Interviewer: The starting design is an antibody Fv against a response regulator transcription factor from Microbacterium.

Target: MGASSPMIAVVIDDDAAERSSVIEVLARAGLAVHSVSPATAVESVRRYSPVVTVLSIDIPDIPDTDGFEIARRIRAESATYLVVLSTRSAQSDVILGYQSGADCYMTKPLRPLELRARVEAMLRRARRS

Starting design: VH: QVQLQESGPGLVAPSQSLSITCTVSGFSLTSYGVNWVRQPPGKGLEWLGMIYYDGDTRYNSALKSRLSISKDNSKSQVFLKMNSLHTDDTARYYCARGNKMALAYWGQGTTVTVSS VL: DIVLTQSPASLSASVGETVTITCRASGNIVDTLAWYQQKQGKSPQLLVYYASKLADGVPSRFSGSGSGTQYSLKINSLQPDDFGSYYCQHYLRGPFTFGGGTKLEIK

Predicted complex (target, then binder):
């Protein structure tokens, strides 16, 4: 049978070095990765229907909104496995992240092996369904 | 500096449609969303809806079937349309811009009277 | 939809007093709450966002507090300029509804 398309991941992260690390982790997990800007994040998730979305909420280039609102908009229309990356480690920020729809809240600096382990665990659970 | 200004018809007959334009300056509609809020005489504030920087919209659940919000980024204009007007739609209509979702900047509002 | 219930609907107080206005949400809004002041004949003005953060230029005698479903606006040492209406609004997820308002009358 012809090769099926790989499952898709979307990455929203405006730090170039961090973004590259996230892309590498997701690609090594076998996902086709689309890196998109904060301005197109919601549209891209709608378009690509990713199984995994990694969102850095420390995105400064749209002053009217914050990353938590982007997370809420994504969750309102997608069941994607949503990983939030954040420099914010206060308990109230972590709670807001989960209440905004995150499945996983990871504080920065990024730990690539931890991200990979969490994504691969999610993919194993998705295959069982 | 940030400014928003509403322009509407003033008086409209029942069953007709309302169109209000919010003209903005001091910011880009590609960076900020705009909210619509109305206030009937002597009553409280009622959120009508909003359009996000990327063009997505949200609407008041009770009014959703009658509301449409759109924008023209290049003209710095946001449009509110409401169909099938009733006298209960008589209100002062505001547009407002968020700052981290809270409405930090408001227009002066425009009064719309729905009457025969 | 999340419903916000403000209380009291109206209150009267003297200059120099401290008053508290409450806003109860029908579900946890995780501090995504703003307070507005509206003086008669004027547009609303933002006082507080994220439940407790003062907007620029707002006097420190205003303070917001609360969490979960229960939020309050406190006005210390009331001034004659503080009379008017006060509204809470949430912005966790749409629709971004307002509370019913509280009218503050100064004696």
């Amino acid at each position: 049978m012809g090769a099926s398309s790989p499952m898709i991941a979307v990455v929203i992260d405006d730090d170039a070095a961090e973004r590259s690390s996230v892309i590498e982790v997701l690609a090594r997990a076998g996902l086709a990765v689309h890196s998109v800007s904060p301005a197109t994040a919601v549209e891209s998730v709608r378009r690509y229907s990713p199984v995994v979305t990694v969102l850095s909420i420390d995105i400064p280039d749209i002053p009217d909104t914050d990353g938590f609102e982007i997370a809420r908009r994504i969750r309102a229309e997608s069941a994607t496995y949503l990983v939030v990356l954040s420099t914010r480690s206060a308990q109230s920020d972590v709670i807001l992240g989960y209440q905004s729809g995150a499945d996983c809240y990871m504080t920065k600096p990024l730990r690539p092996l931890e991200l990979r382990a969490r994504v691969e665990a999610m993919l194993r659970r998705a295959r069982r369904s | 500096q940030v400014q928003l200004q509403e322009s509407g018809p003033g008086l409209v007959a029942p069953s007709q449609s309302l169109s209000i334009t919010c003209t903005v300056s001091g910011f880009s509609l590609t960076s900020y969303g705009v909210n619509w809020v109305r206030q009937p005489p002597g009553k409280g504030l009622e959120w009508l809806g909003m359009i996000y920087y990327d063009g997505d919209t949200r609407y008041n659940s009770a009014l959703k079937s009658r509301l449409s919000i759109s924008k023209d980024n290049s003209k710095s204009q946001v449009f509110l349309k409401m169909n099938s007007l009733h006298t209960d739609d008589t209100a002062r209509y505001y547009c407002a811009r968020g700052n981290k979702m809270a409405l930090a900047y408001w227009g002066q509002g425009t009064t719309v009277t729905v009457s025969s | 939809d999340i419903v916000l219930t403000q209380s009291p609907a109206s209150l009267s107080a003297s200059v120099g007093e401290t008053v508290t206005i409450t806003c109860r949400a029908s579900g946890n809004i995780v501090d995504t709450l703003a307070w507005y002041q509206q003086k008669q004949g004027k547009s609303p003005q933002l006082l507080v966002y994220y439940a407790s953060k003062l907007a620029d230029g707002v006097p420190s005698r205003f303070s917001g507090s609360g969490s979960g479903t229960q939020y309050s606006l406190k006005i210390n040492s009331l001034q004659p300029d503080d009379f008017g209406s006060y509204y809470c609004q949430h912005y966790l997820r749409g629709p971004f509804t307002f509370g019913g308002g509280t009218k503050l009358e100064i004696k």

We call the heavy and light chains HC and LC, number each sequentially, and leave target residues unprefixed. How does the antibody sit?

Designer: HC CDR-H1 and CDR-H3 grip an acidic target loop around D64. CDR-H2 reaches the helical residues E69, R73 and R46, while the LC meets R72, L96 and Q99. All structures and binding changes here come from a computational model's assessment of predicted interfaces, not from measurement.

Interviewer: The first step is HC R58W with LC V30W. HC R58 sits near the like-charged R73, and LC V30 rests against L96 and Q99. What happens?

Designer: Predicted affinity decreases sharply, and the model cannot place the antibody reliably. Either tryptophan might be too bulky. The starting design remains the current lead.

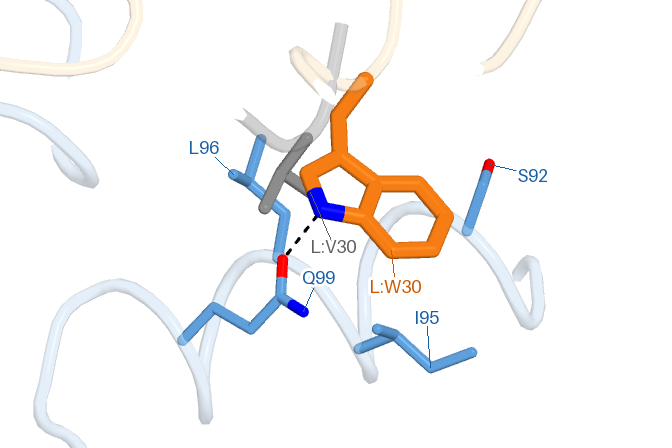
LC V30W near target L96 and Q99, with the old side chain gray, the new one orange and target residues blue. Here and below, any dashes link polar atoms that lie close in one sampled model; the text goes by what most predictions agree on, which may be fewer bonds.

Interviewer: Next is HC Y52I/Y53R with LC F96N. HC Y52 hydrogen-bonds to E69 and lies against R73. HC Y53 bonds to the P38 backbone and touches A39, I62 and T65. LC F96 grazes E69.

Designer: Predicted affinity is far lower, with no dependable pose. Removing the aromatic rings probably costs both packing and hydrogen bonds, though the edits cannot be separated.

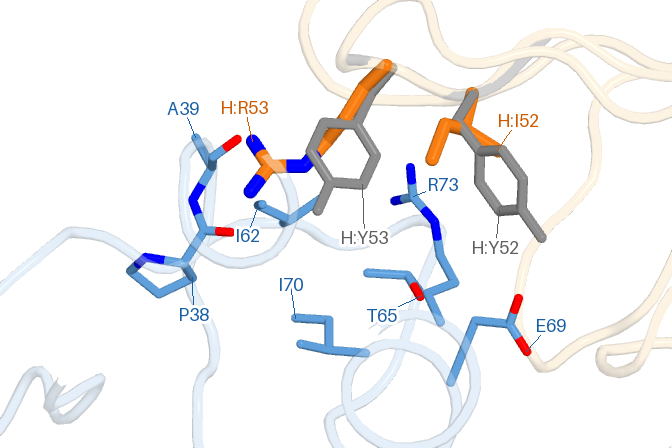
HC Y52I/Y53R overlaid on the earlier pose, near target A39, I62, E69 and R73.

Interviewer: What about HC D54S alone? That aspartate forms a salt bridge with R73.

Designer: It brings a large decrease in predicted affinity and leaves the pose uncertain. Serine cannot supply the negative charge, which suggests that pairing with R73 matters.

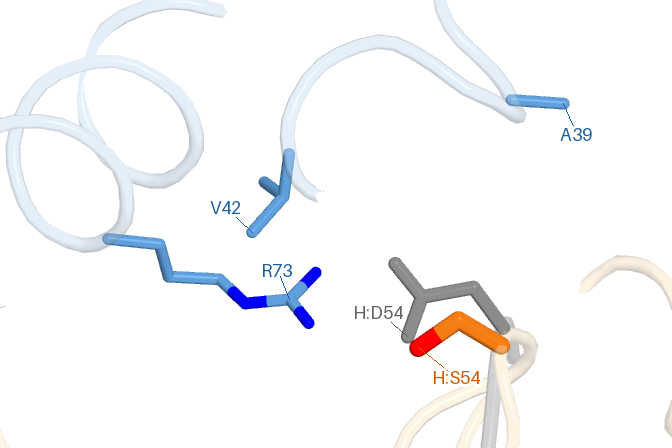
HC D54S overlaid on the earlier pose, near target A39, V42 and R73.

Interviewer: Now HC G33D/D54N with LC Y91F. The HC G33 backbone bonds to D64, HC D54 pairs with R73, and LC Y91 brushes E69 and R72.

Designer: Predicted affinity is much lower, and no clear binding arrangement emerges. Asparagine removes the charge facing R73, while the new aspartate might repel D64. Either could contribute.

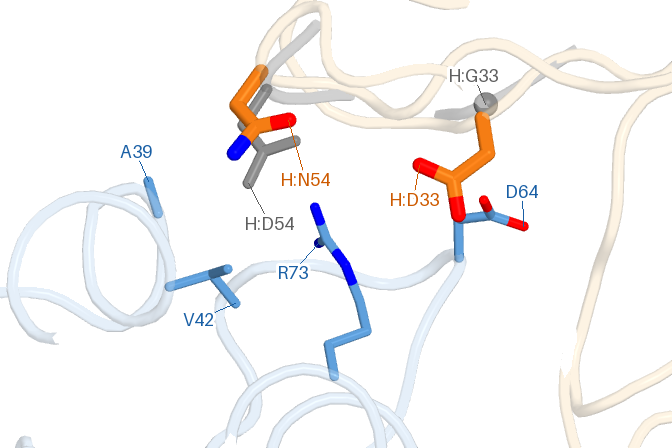
HC G33D/D54N overlaid on the earlier pose, near target D64 and R73.

Interviewer: HC S31R changes a CDR-H1 serine that only skims I62, P63 and D64. How does it fare?

Designer: Predicted affinity increases, and this becomes the current lead. The arginine hydrogen-bonds to the D61 backbone. Its length probably provides the reach, and its positive charge should suit the acidic loop.

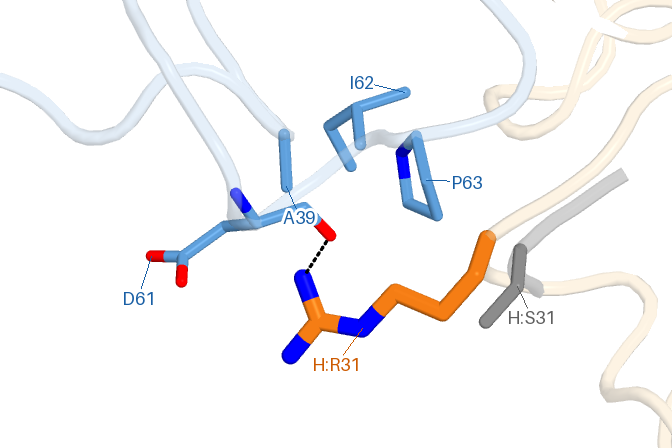
HC S31R beside target D61, I62 and P63.

Interviewer: Then comes HC Y53W with LC L92W/R93Y. HC Y53 lies between P38, A39 and the acidic loop. In CDR-L3, LC L92 makes a backbone bond to R72, and LC R93 has no lasting contact.

Designer: Predicted affinity is higher, so all three edits join the current lead. HC W53 gives up the P38 bond and packs against I62, D64 and T65. LC W92 keeps the backbone bond and spreads across R72, L96 and Q99, while LC Y93 leans on R72. Broader aromatic packing is the likely gain, but no single edit can take the credit.

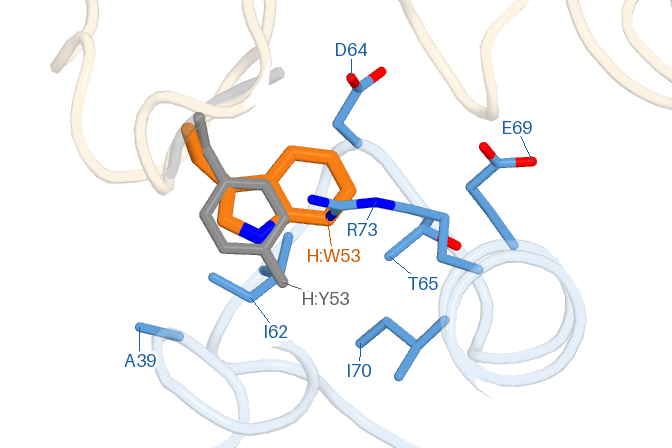
HC Y53W beside target I62, D64 and T65.

Interviewer: What of HC Y52D with LC Y50L? HC Y52 contacts E69 and R73, and LC Y50, in CDR-L2, now rests on L96.

Designer: Predicted affinity decreases steeply, without a trustworthy pose. Aspartate at HC 52 would remove the ring and put a negative charge near E69. That is a plausible cause, though the LC edit may contribute.

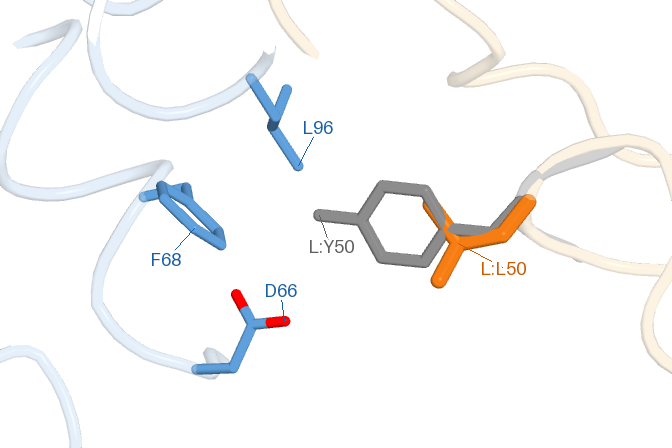
LC Y50L overlaid on the earlier pose, near target D66, F68 and L96.

Interviewer: HC G98R replaces a CDR-H3 glycine that only just reaches D64. What follows?

Designer: Predicted affinity is essentially unchanged, so the current lead stays. The arginine packs against D64 and forms a salt bridge with E69, and HC W53 and HC M101 add contacts. However, HC K100 and HC M101 lose their backbone bonds to D64, which may cancel the gains.

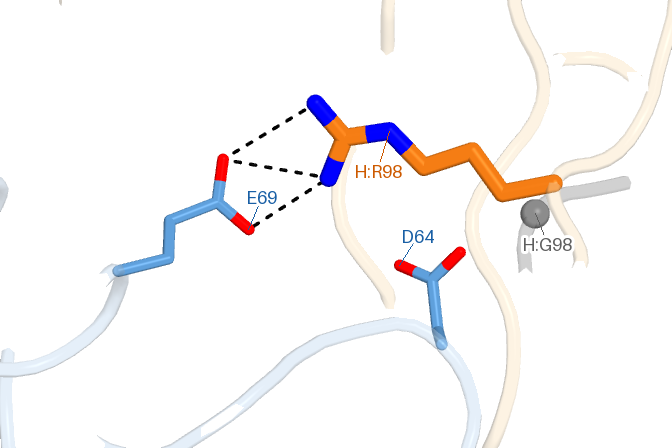
HC G98R beside target D64 and E69.

Interviewer: And LC Y50V by itself, replacing the ring against L96?

Designer: Predicted affinity holds about level, and the edit is not kept. Valine makes no persistent contact, so that ring seems dispensable. This points toward HC Y52D in the earlier pair, although valine and leucine may behave differently.

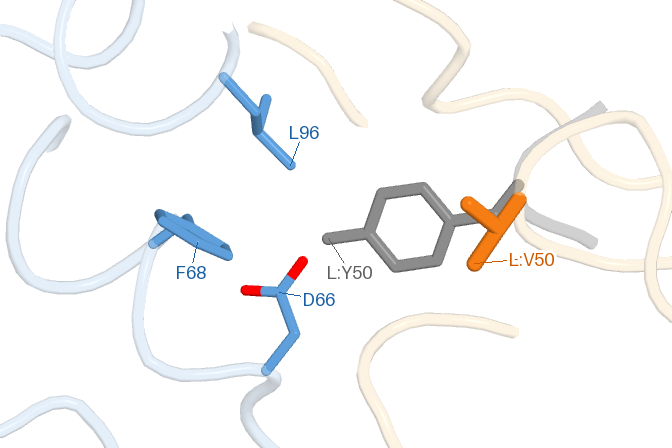
LC Y50V near target D66, F68 and L96.

Interviewer: Next is HC R31S with LC W92Y. In the current lead, HC R31 bonds to the P60 and D61 backbones and touches P63. LC W92 covers R72, L96 and Q99.

Designer: Predicted affinity is far lower. The pose shifts, serine only brushes the loop, and tyrosine retains R72 but loses L96 and Q99. HC W53 also slips off D64 and T65. Shortening side chains in both chains probably loosens the whole fit.

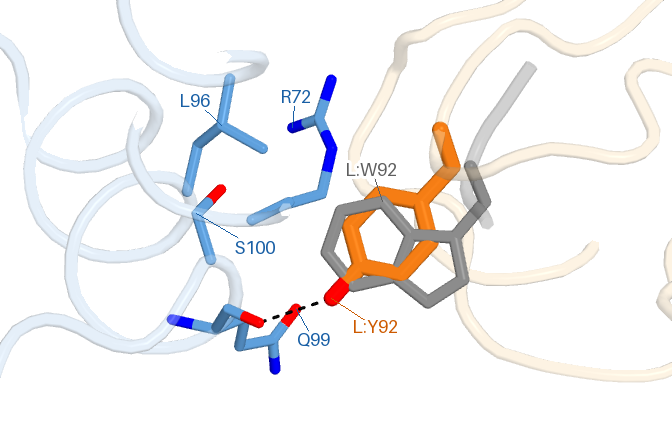
LC W92Y near target R72, L96 and Q99.

Interviewer: How about HC W53Y with LC D31N? HC W53 packs against I62, D64 and T65, while LC D31 has no stable contact.

Designer: Predicted affinity decreases. Tyrosine regains the P38 bond and touches A39 and T65, but leaves I62 and D64. LC N31 makes no stable contact either, so the smaller ring is the likelier cause.

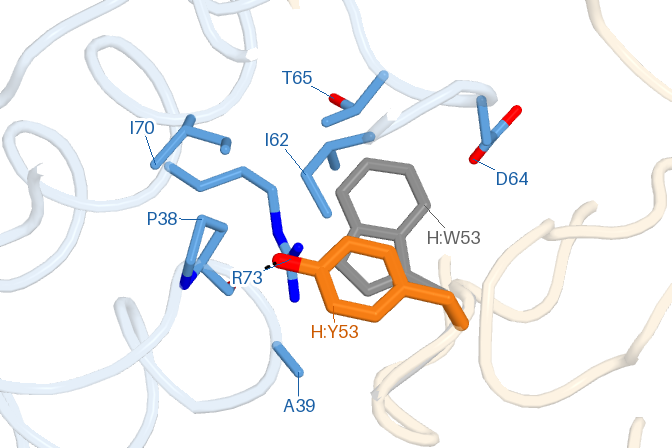
HC W53Y among target P38, A39, I62, D64 and T65.

Interviewer: HC D54G returns to the aspartate paired with R73. What does it do?

Designer: Predicted affinity is lower. Glycine merely grazes A39, the R73 bridge goes, and HC D56 loses its bridge to R46. The decrease is milder than with serine, though the lead has since changed. Both results fit a need for negative charge here.

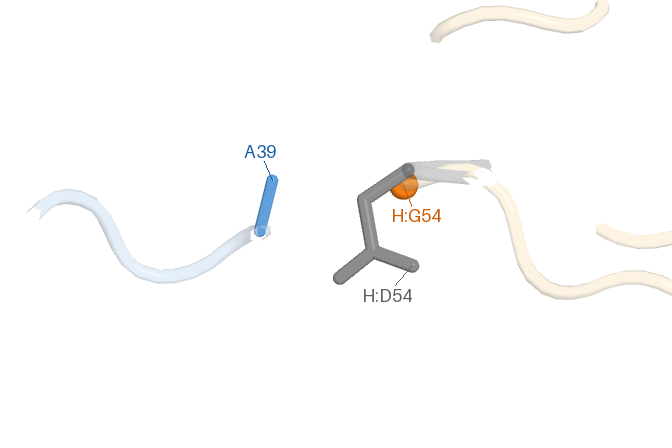
HC D54G near target A39, with the earlier binder overlaid on the new pose.

Interviewer: Consider HC R31Y/W53Y with LC W92Y. The arginine holds the loop backbone, HC W53 covers I62, D64 and T65, and LC W92 spans R72, L96 and Q99.

Designer: There is a decrease in predicted affinity. HC Y31 only skims the loop, and HC Y53 trades D64 and T65 for P38 and A39. LC Y92 loses L96 but bonds to the Q99 backbone, while LC Y93 bonds to that of S100. The new bonds apparently cannot repay the losses.

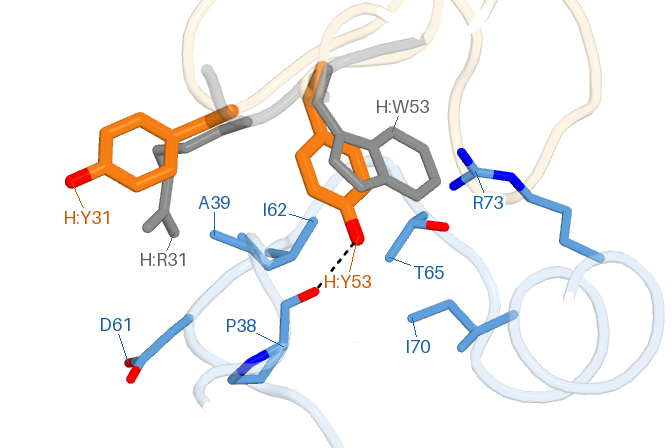
HC R31Y/W53Y near target P38, A39, D61 and I62.

Interviewer: Now HC R31S/R58A with LC W92Y. That revisits the residues holding D61 and covering L96, and also changes the arginine near R73.

Designer: Predicted affinity decreases heavily. HC S31 touches P63 without bonding to the loop, and LC Y92 loses L96 despite bonding to the Q99 backbone. HC Y52 also loses its E69 bond. HC A58 makes no lasting contact, and removing the like charge does not rescue the other two edits.

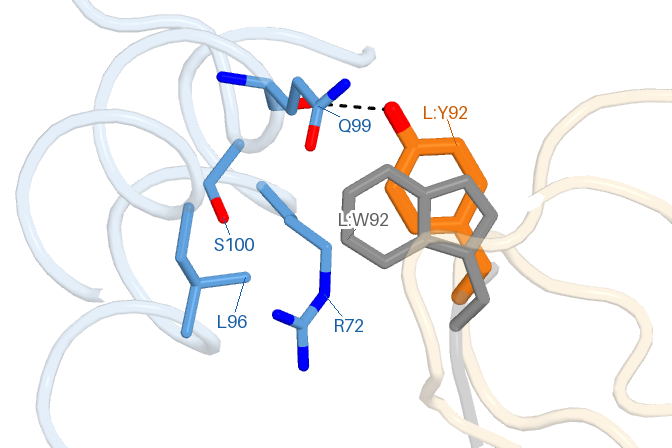
LC W92Y near target R72, L96, Q99 and S100.

Interviewer: What about HC G98R with LC D31N? The glycine grazes D64, and the aspartate has no regular target partner.

Designer: Predicted affinity increases, and both edits enter the current lead. HC R98 now forms salt bridges with D64 and E69, and the CDR-H3 backbone bonds survive, which probably helps. HC G98R alone was neutral, so LC D31N appears to matter in this combination. It still makes no steady contact, so the contacts do not explain how.

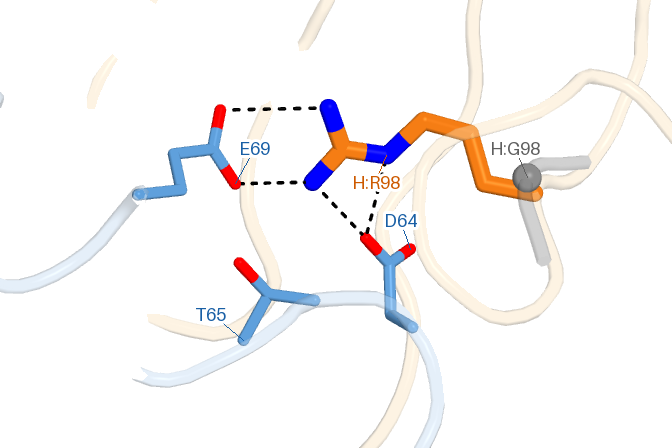
HC G98R beside target D64, T65 and E69.

Interviewer: Then HC Y32N/R98A. HC Y32 lies against P63 and D64, and HC R98 bridges D64 and E69.

Designer: Predicted affinity is lower. Both replacements still touch D64, but the P63 packing and the arginine's salt bridges disappear, and HC M101 leaves D66. Lost charge pairing and lost ring packing could each be responsible.

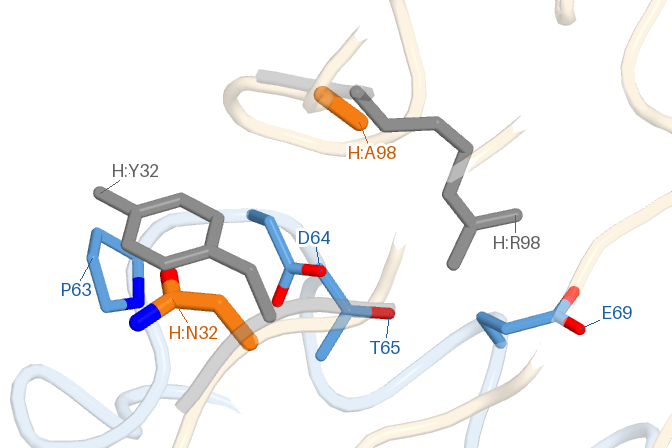
HC Y32N/R98A near target P63, D64 and E69.

Interviewer: Which design comes out best overall?

Designer: The one carrying HC S31R/Y53W/G98R and LC D31N/L92W/R93Y. Its predicted affinity is far higher than the starting design's, and its interface is modelled with confidence.

Final design: VH: QVQLQESGPGLVAPSQSLSITCTVSGFSLTRYGVNWVRQPPGKGLEWLGMIYWDGDTRYNSALKSRLSISKDNSKSQVFLKMNSLHTDDTARYYCARRNKMALAYWGQGTTVTVSS VL: DIVLTQSPASLSASVGETVTITCRASGNIVNTLAWYQQKQGKSPQLLVYYASKLADGVPSRFSGSGSGTQYSLKINSLQPDDFGSYYCQHYWYGPFTFGGGTKLEIK

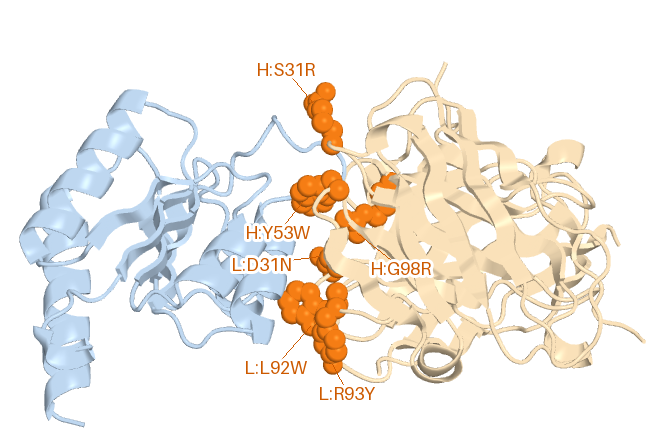
The whole final complex, with the target pale blue, the binder pale orange and side chains that differ from the start shown as orange spheres.

Interviewer: So what does this target want from a binder?

Designer: The predictions favor matching its charges region by region. The acidic loop and E69 suit arginines at HC 31 and HC 98, the latter together with LC N31 and with the CDR-H3 backbone bonds to D64 intact. The basic R73 and R46 suit aspartates at HC 54 and HC 56.

They also favor aromatic packing: HC Y32 over P63, HC Y52 bonded to E69, HC W53 against I62 and T65, and LC W92 across R72, L96 and Q99. LC Y50 appears less essential.

The predictions argue against neutralizing HC D54, replacing HC Y52 or shrinking either tryptophan. They also disfavor acid beside D64 and the paired tryptophans at HC 58 and LC 30. Apart from the HC D54 result, these cautions rest on combined edits, so each position's share remains uncertain.